Student: Our binder, an antibody Fv, covers a patch of helices and loops on acyl carrier protein from Clostridia, where hydrophobic side chains lie beside acidic ones.

The target: MKEKILQICKNIDDTIDYSVDGLVDNGLLDSVTLIEIVSGLEDTLKISIPYEEISPENFNSIDAMIKMVTRYV

The starting binder: VH: EVQLVESGGGLVQPGGSLRLSCAASGLTFSKYASRWVRQAPGKGLEWVSLIRRKGSTHYADSVKGRFIISRHNSKNILYLQMNSLRAEDTAVYFCARINPGANLDVWGQGTAVTVSA VL: DIQLTQSPSFLSASVGDRVTITCRASQGVYFFLAWYQQKPGRAPKLLIYAASNLQSGVPSRFSGSGSGTVFTLTISSLQPEDFATYYCQQDIGYEATFGQGTKLEIK

Predicted complex (target, then binder):
């Protein structure tokens, strides 16, 4: 799961260091990149992510994304 | 300790050009996205342009084709080249950095541009 | 384009009052909503980012809430230095649309 999500993120923007916390809080994920990541997660994993899950808490780290996504697989 | 300072504003005739500069201290422009935002006298805030961290550039429809945002990484300066200026471009121009939650957390104090005959 | 409408556009209040300003987006902006304070002759100051997060150095009497299309800024106990114009701003996509502003004056 972690490698798959990381690859989805890197396909969208490979210049970001996804190993850090604060991806949203430190401005590394702008809104365009974040929305593209959401679409990539949904398309690749064949899931539908509820609107309310799109939050800084769930996107501030790869581990937070994994935790959120695993609720829908 | 992070500071942005705009310069290059002034009085210009319609059809003229100006280049605004934004010098940064305590931050590196190439690590962040940045915007120019303007405010006409007595009016609200209006975005003008965006340069994303990777370097792509975007513009409000009202300035597209006339204004060019750029940055000089070694000098750590953000620019706004303004061409074919119109009376409606009269405003205070702010540069601002995008950071927490992709919002404008550091602003300069602004530089005034007046376009009149 | 996403439009932001603030209500009220003008507010008169007393020191110590609880004040709430609403921002409505014409379409969903997720959490990409910020609030700014601007005093005459000065640059805007970021208060709230990501809809509800308090910016460093901003007094805790300021709070933000909401998601999607309706957002609020609340000042729990108004202070003399809080009289200013307040703007919401969405940052979805490449555009940065601002609300028309709310001028908060002392009663």
């Amino acid at each position: 799961m972690k490698e798959k999500i990381l690859q989805i993120c890197k396909n969208i923007d490979d210049t970001i260091d996804y190993s850090v916390d604060g991806l949203v809080d430190n401005g590394l994920l702008d809104s365009v990149t974040l929305i593209e990541i959401v679409s990539g997660l949904e398309d690749t994993l064949k899931i539908s992510i509820p609107y309310e899950e799109i939050s800084p808490e769930n996107f501030n780290s790869i581990d937070a994304m994994i935790k959120m996504v695993t609720r829908y697989v | 300790e992070v500071q942005l300072v705009e310069s290059g504003g002034g009085l210009v005739q319609p059809g003229g050009s100006l280049r605004l500069s934004c010098a940064a201290s305590g931050l590196t422009f190439s690590k962040y996205a940045s915007r120019w935002v303007r405010q006409a006298p007595g009016k609200g805030l209006e975005w003008v342009s965006l340069i994303r961290r990777k370097g792509s550039t975007h513009y409000a429809d009202s300035v597209k084709g006339r204004f060019i945002i750029s940055r000089h990484n070694s000098k750590n300066i953000l620019y706004l080249q303004m061409n074919s200026l119109r009376a409606e471009d009269t405003a205070v121009y702010f540069c601002a950095r995008i950071n927490p939650g992709a919002n404008l957390d550091v602003w300069g104090q602004g530089t005034a541009v007046t376009v009149s005959a | 384009d996403i439009q932001l409408t603030q209500s009220p556009s003008f507010l008169s209040a007393s020191v110590g009052d609880r004040v709430t300003i609403t921002c409505r987006a014409s379409q969903g902006v997720y959490f990409f909503l910020a609030w700014y304070q601007q005093k005459p002759g000065r640059a805007p100051k970021l208060l709230i980012y990501a809809a509800s997060n308090l910016q460093s150095g901003v007094p805790s009497r300021f709070s933000g809430s909401g998601s999607g299309t309706v957002f609020t800024l609340t000042i729990s106990s108004l202070q003399p230095e809080d009289f200013a114009t307040y703007y919401c701003q969405q940052d979805i996509g490449y555009e940065a649309t601002f609300g028309q502003g709310t001028k908060l004056e002392i009663k």

Tutor: Numbering runs sequentially along each chain. Every complex here is modelled, so the binding outcomes are predictions, not measurements.

Student: Heavy-chain N99 rests against target N26. Light-chain Y30 covers target I35, Y51 and I54, with a backbone hydrogen bond to Y51. How do you rate heavy-chain N99L with light-chain Y30G?

Tutor: Very harmful, most likely. No reliable binding pose emerges. Removing the ring probably uncovers a hydrophobic patch, though either change could be responsible.

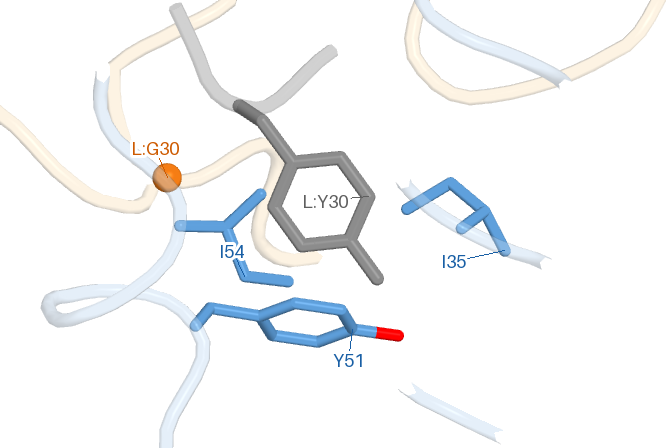
Light-chain Y30G by target I35, Y51 and I54, with the old side chain gray, the new orange and target residues blue. In every panel, a dashed line is a polar contact in that particular model; the text follows the consensus of the predictions, so the two can differ.

Student: Light-chain F32 lies against target S31 and L34. Does F32Y make the binder stick better?

Tutor: No, predicted binding is much worse. Tyrosine keeps both contacts, so they explain little. Perhaps the site has no room or partner for a hydroxyl.

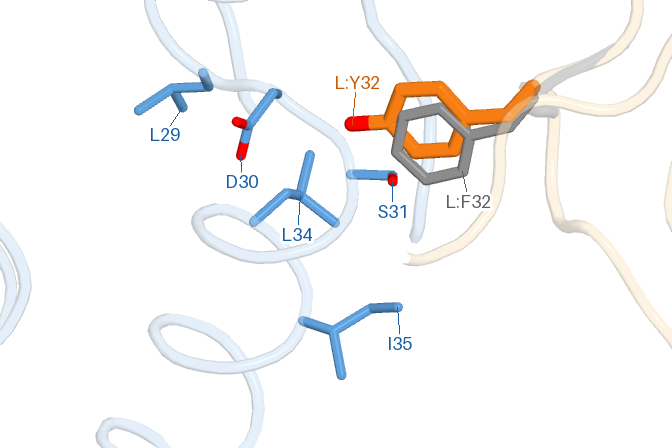
Light-chain F32Y near target S31 and L34.

Student: Light-chain I92 grazes target S31. What is your verdict on light-chain Y30I/I92S, which also replaces the ring over target I35, Y51 and I54?

Tutor: A major hindrance, by prediction. Isoleucine reaches the same three residues and serine brushes target I35, but light-chain positions 29 and 30 lose their backbone hydrogen bonds to target Y51. The ring may position that loop, though the changes aren't separated.

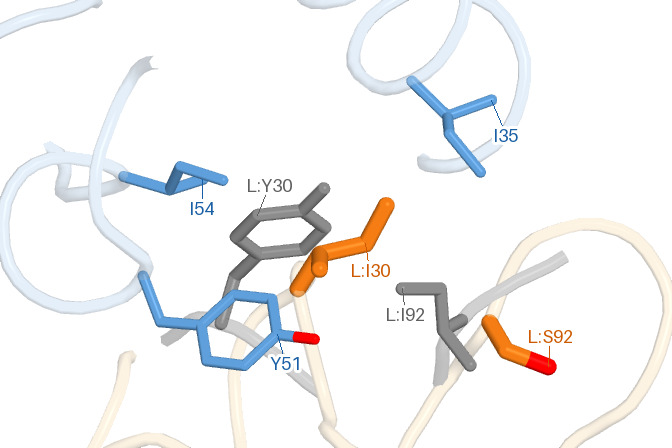
Light-chain Y30I/I92S by target I35, Y51 and I54, with the old binder laid onto the new pose.

Student: Heavy-chain A102 contacts target D30. How about heavy-chain A102R with light-chain F32N, at the ring against target S31 and L34?

Tutor: Probably very harmful, and the pose becomes uncertain. Arginine could suit an aspartate yet be too bulky here, while asparagine offers a leucine little.

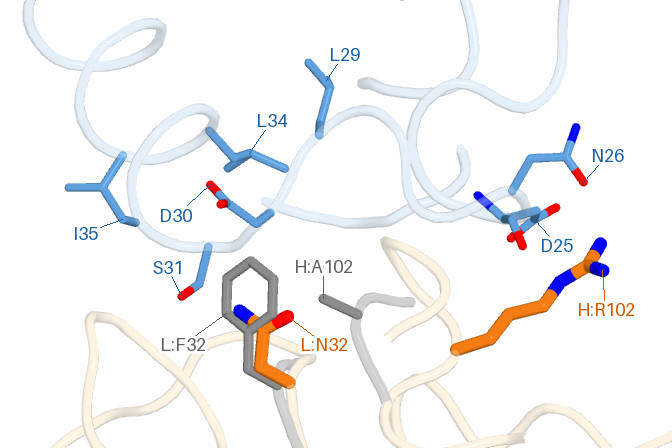
Heavy-chain A102R and light-chain F32N near target D30, S31 and L34, with the variant laid onto the earlier pose.

Student: Light-chain F31 spans target V24, L34, I54, S55 and P56. Does F31M improve binding?

Tutor: No, it is expected to weaken sharply. Methionine keeps only target I54 and S55, and the neighboring backbone bonds to target Y51 disappear. A slim, flexible side chain apparently cannot fill the space as the ring does.

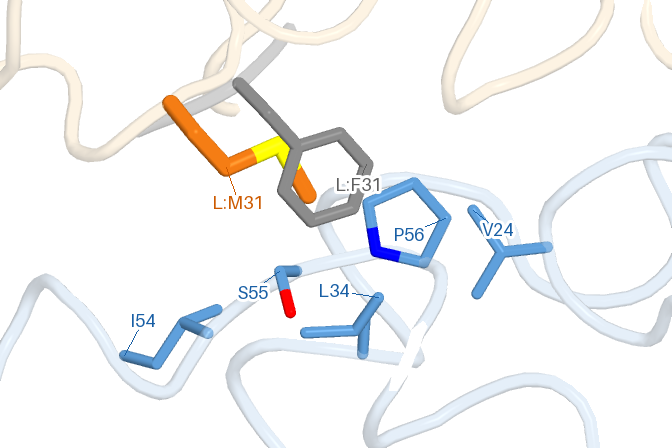
Light-chain F31M among target V24, L34, I54, S55 and P56.

Student: Light-chain F31Y/F32Y keeps both rings that meet target L34. Help or hindrance?

Tutor: A severe predicted hindrance, with no dependable pose. F32Y is damaging alone, so this says little about F31Y.

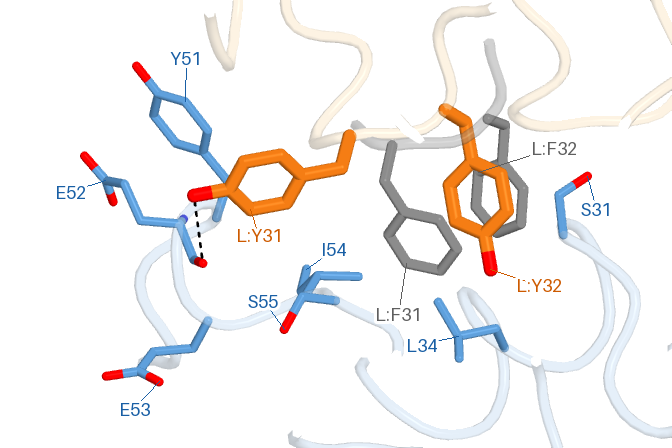
Light-chain F31Y/F32Y near target S31, L34 and I54.

Student: Light-chain Y94 sits against target V32. How does Y94Q rate?

Tutor: Harmful, most likely. Glutamine only skims the valine, which presumably prefers a broad, nonpolar face.

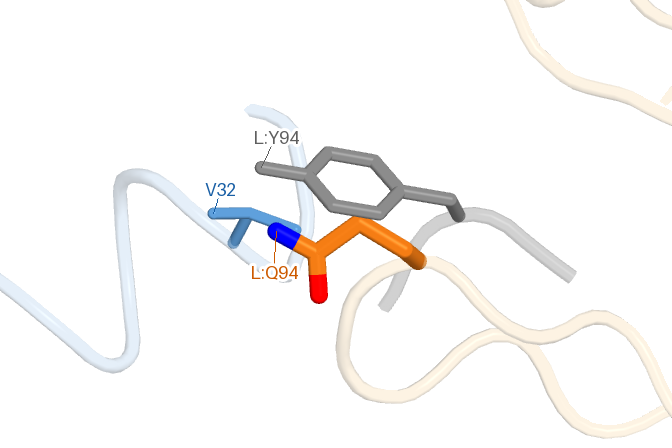
Light-chain Y94Q beside target V32.

Student: Heavy-chain P100 brushes target V24 and D25, and light-chain N53 just reaches D25. Does heavy-chain P100G with light-chain N53R bind better?

Tutor: Yes, predicted binding improves, and this becomes the current lead. Arginine forms salt bridges with target D25 and E57 and lies against P56, while light-chain Y49 gains a hydrogen bond to target D25. Charge pairing is a plausible reason, but the glycine, lightly touching target V24, G27 and L29, may contribute.

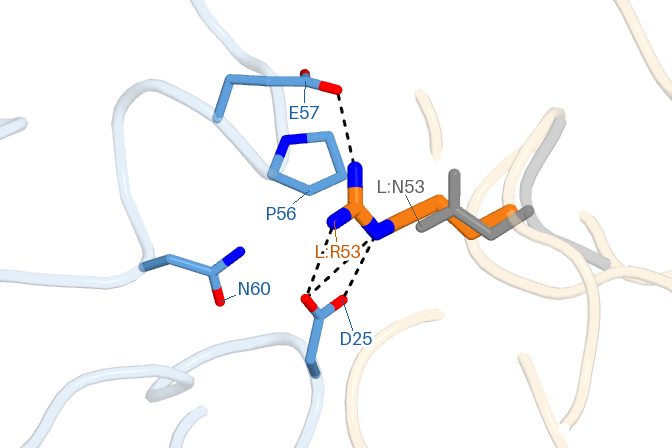
Light-chain N53R near target D25, P56 and E57.

Student: In that lead, light-chain D91 makes a backbone hydrogen bond to target S31, and light-chain I92 contacts target I35. Your verdict on D91G/I92L?

Tutor: A predicted help, so both join the current lead. Glycine keeps the backbone bond, and leucine only grazes target S31 and I35. The contacts don't explain the gain, though shedding a negative charge near an acidic target might.

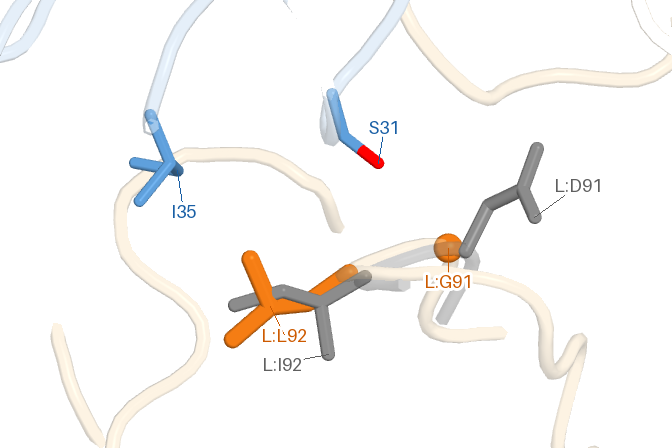
Light-chain D91G/I92L beside target S31 and I35.

Student: Heavy-chain A102 now has no consistent target contact. How would you rate A102I?

Tutor: Likely harmful. Isoleucine scarcely reaches target S31, and light-chain G68 takes over from light-chain V29 in bonding to target Y51. The bulk may nudge the binder's position.

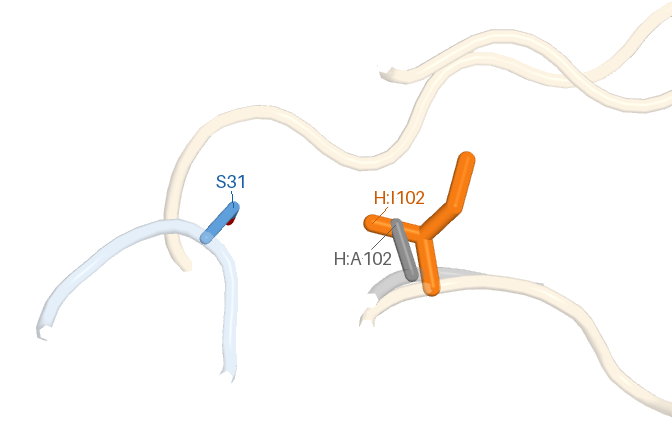
Heavy-chain A102I near target S31.

Student: Light-chain L92 has only glancing contact with target S31 and I35. Does L92S tighten binding?

Tutor: No, predicted binding stays roughly where it is, and the lead keeps leucine. Serine touches the same residues just as lightly, while a few hydrogen bonds shift elsewhere. This position seems tolerant, which casts suspicion on Y30I in the earlier pair.

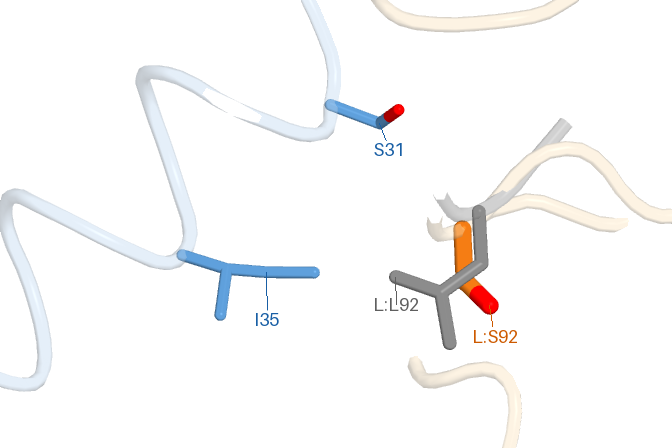
Light-chain L92S beside target S31 and I35.

Student: Heavy-chain R53 has a salt bridge to target D13 and a hydrogen bond to T15. Is R53Y a help, a hindrance or neither?

Tutor: A hindrance, the prediction says. Tyrosine hydrogen-bonds to target D13, but the salt bridge and the T15 bond are gone. This acidic spot appears to favor a positive partner.

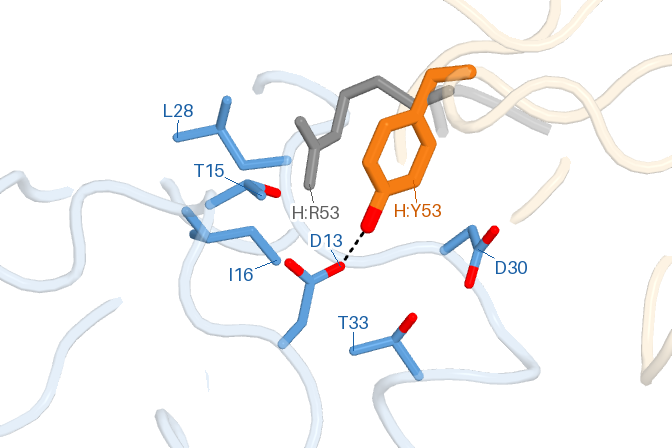
Heavy-chain R53Y near target D13 and T15.

Student: Heavy-chain G101 makes backbone-to-backbone hydrogen bonds with target V24 and S31. How does G101M rate?

Tutor: Probably harmful. Methionine rests on target V24, but those bonds vanish, as do the contacts of heavy-chain N99. Having no side chain may be what lets the loop approach closely.

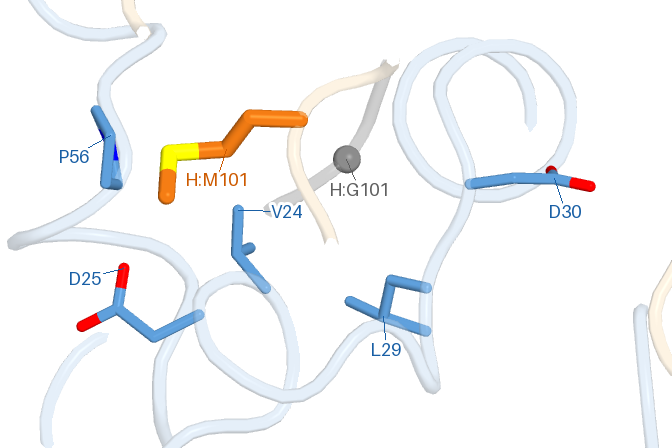
Heavy-chain G101M near target V24 and L29.

Student: Light-chain Y30 still covers target I35, Y51 and I54, while light-chain F32 meets target S31, L34 and I35. Does Y30F/F32K stick better?

Tutor: No, it is predicted to bind far worse, without a trustworthy pose. A charge against hydrophobic residues is the likelier culprit, but Y30F is never tested alone.

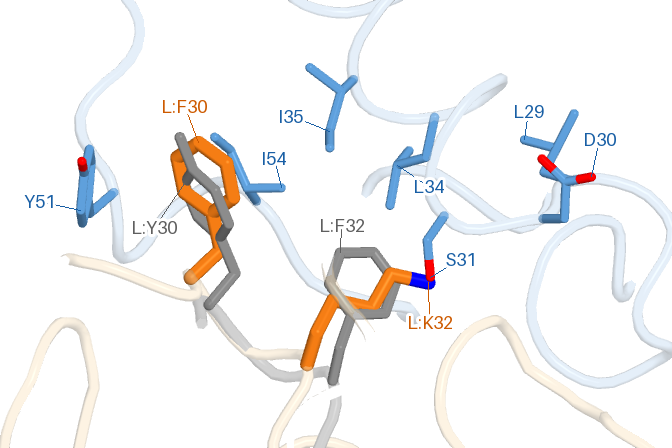
Light-chain Y30F/F32K near target L34, I35 and Y51.

Student: Heavy-chain N99 touches target N26 and hydrogen-bonds to the backbone of G27, and light-chain F31 spans the patch from target V24 to P56. Your verdict on heavy-chain N99D with light-chain F31P?

Tutor: A large expected hindrance, and no convincing pose remains. Aspartate brings negative charge toward an acidic surface, and proline removes the aromatic ring and constrains the backbone. Either could suffice.

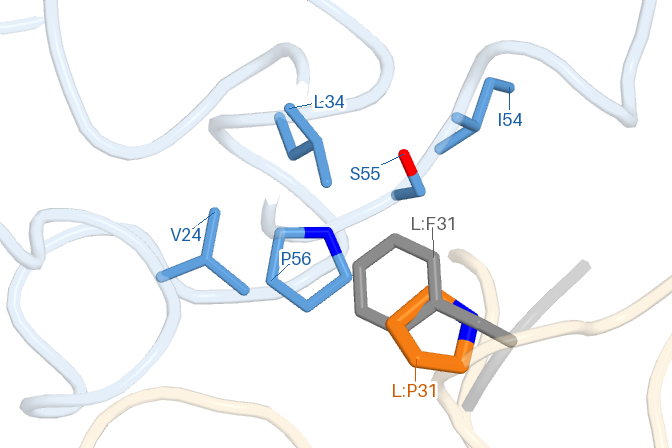
Light-chain F31P among target V24, L34, I54, S55 and P56.

Student: Heavy-chain N103 makes no lasting target contact. How do you rate N103G?

Tutor: Beneficial, most likely, and it enters the current lead. Glycine makes no steady contact either, but light-chain Y49 and R53 settle against target D25, with Y49 regaining a hydrogen bond it has lost along the way. The effect looks indirect, perhaps through extra room or loop flexibility.

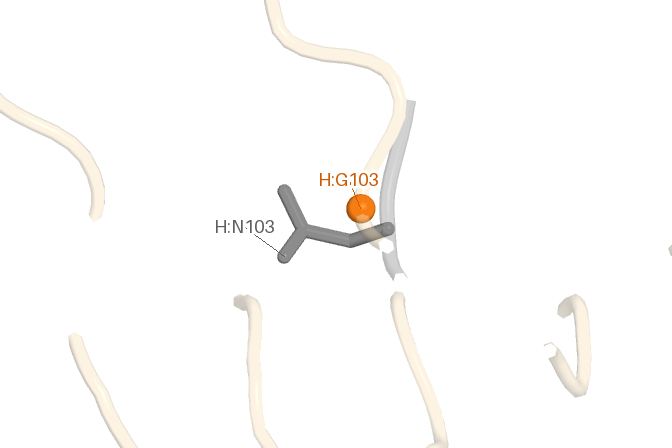
Heavy-chain N103G, with no target residue close enough to be drawn.

Student: Heavy-chain G101 bonds backbone to backbone with target V24. Does G101F improve binding?

Tutor: No, computed binding falls steeply. The ring contacts target V24, L29, D30 and L34, yet the backbone bond goes, along with the bond from heavy-chain N99 to target G27 and a salt bridge from heavy-chain K54 to target D13. As with methionine, added bulk seems to displace useful polar contacts.

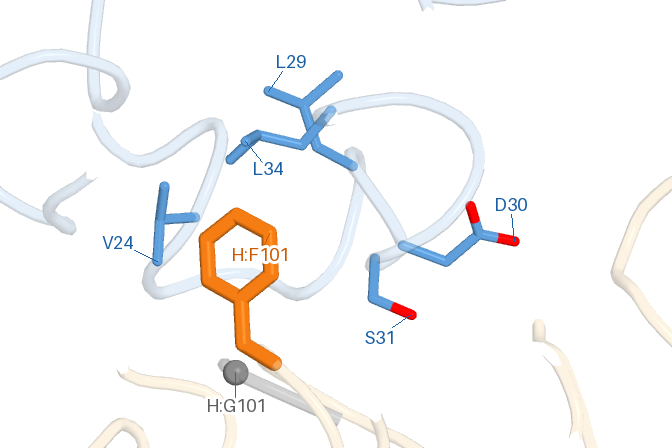
Heavy-chain G101F among target V24, L29, D30 and L34.

Student: Which design is best overall?

Tutor: The one carrying heavy-chain P100G/N103G and light-chain N53R/D91G/I92L. It has a confidently modelled interface and is predicted to bind far better than the start.

Its sequence: VH: EVQLVESGGGLVQPGGSLRLSCAASGLTFSKYASRWVRQAPGKGLEWVSLIRRKGSTHYADSVKGRFIISRHNSKNILYLQMNSLRAEDTAVYFCARINGGAGLDVWGQGTAVTVSA VL: DIQLTQSPSFLSASVGDRVTITCRASQGVYFFLAWYQQKPGRAPKLLIYAASRLQSGVPSRFSGSGSGTVFTLTISSLQPEDFATYYCQQGLGYEATFGQGTKLEIK

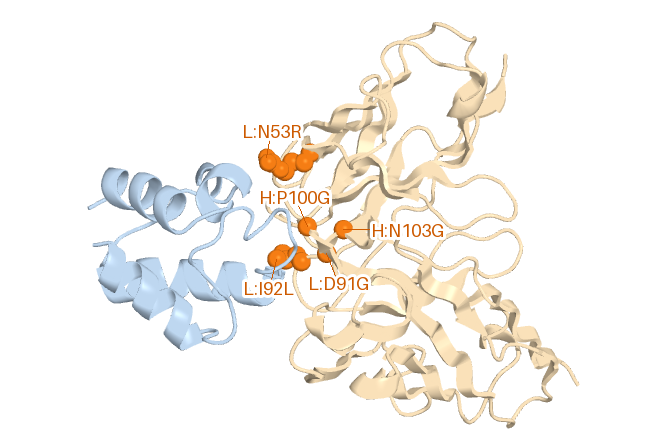
The final complex, with the target pale blue, the binder pale orange and side chains differing from the start as orange spheres.

Student: So what does this target want from a binder?

Tutor: The predictions favor aromatic rings over its hydrophobic surface: light-chain Y30, F31 and F32 across target V24, L34, I35, Y51 and I54, and light-chain Y94 on target V32. They favor positive charges at the acidic sites: heavy-chain R53 and K54 at target D13, and light-chain R53 at target D25 and E57. Heavy-chain R52 also pairs with target D30, though it is never varied.

Small residues suit heavy-chain positions 100 to 103, especially glycine at 101, and the best design has glycine at light-chain 91, while light-chain 92 accepts leucine or serine. The predictions argue against losing the rings, adding even a hydroxyl at light-chain 32, removing the charge at heavy-chain 53, or crowding heavy-chain 101 and 102.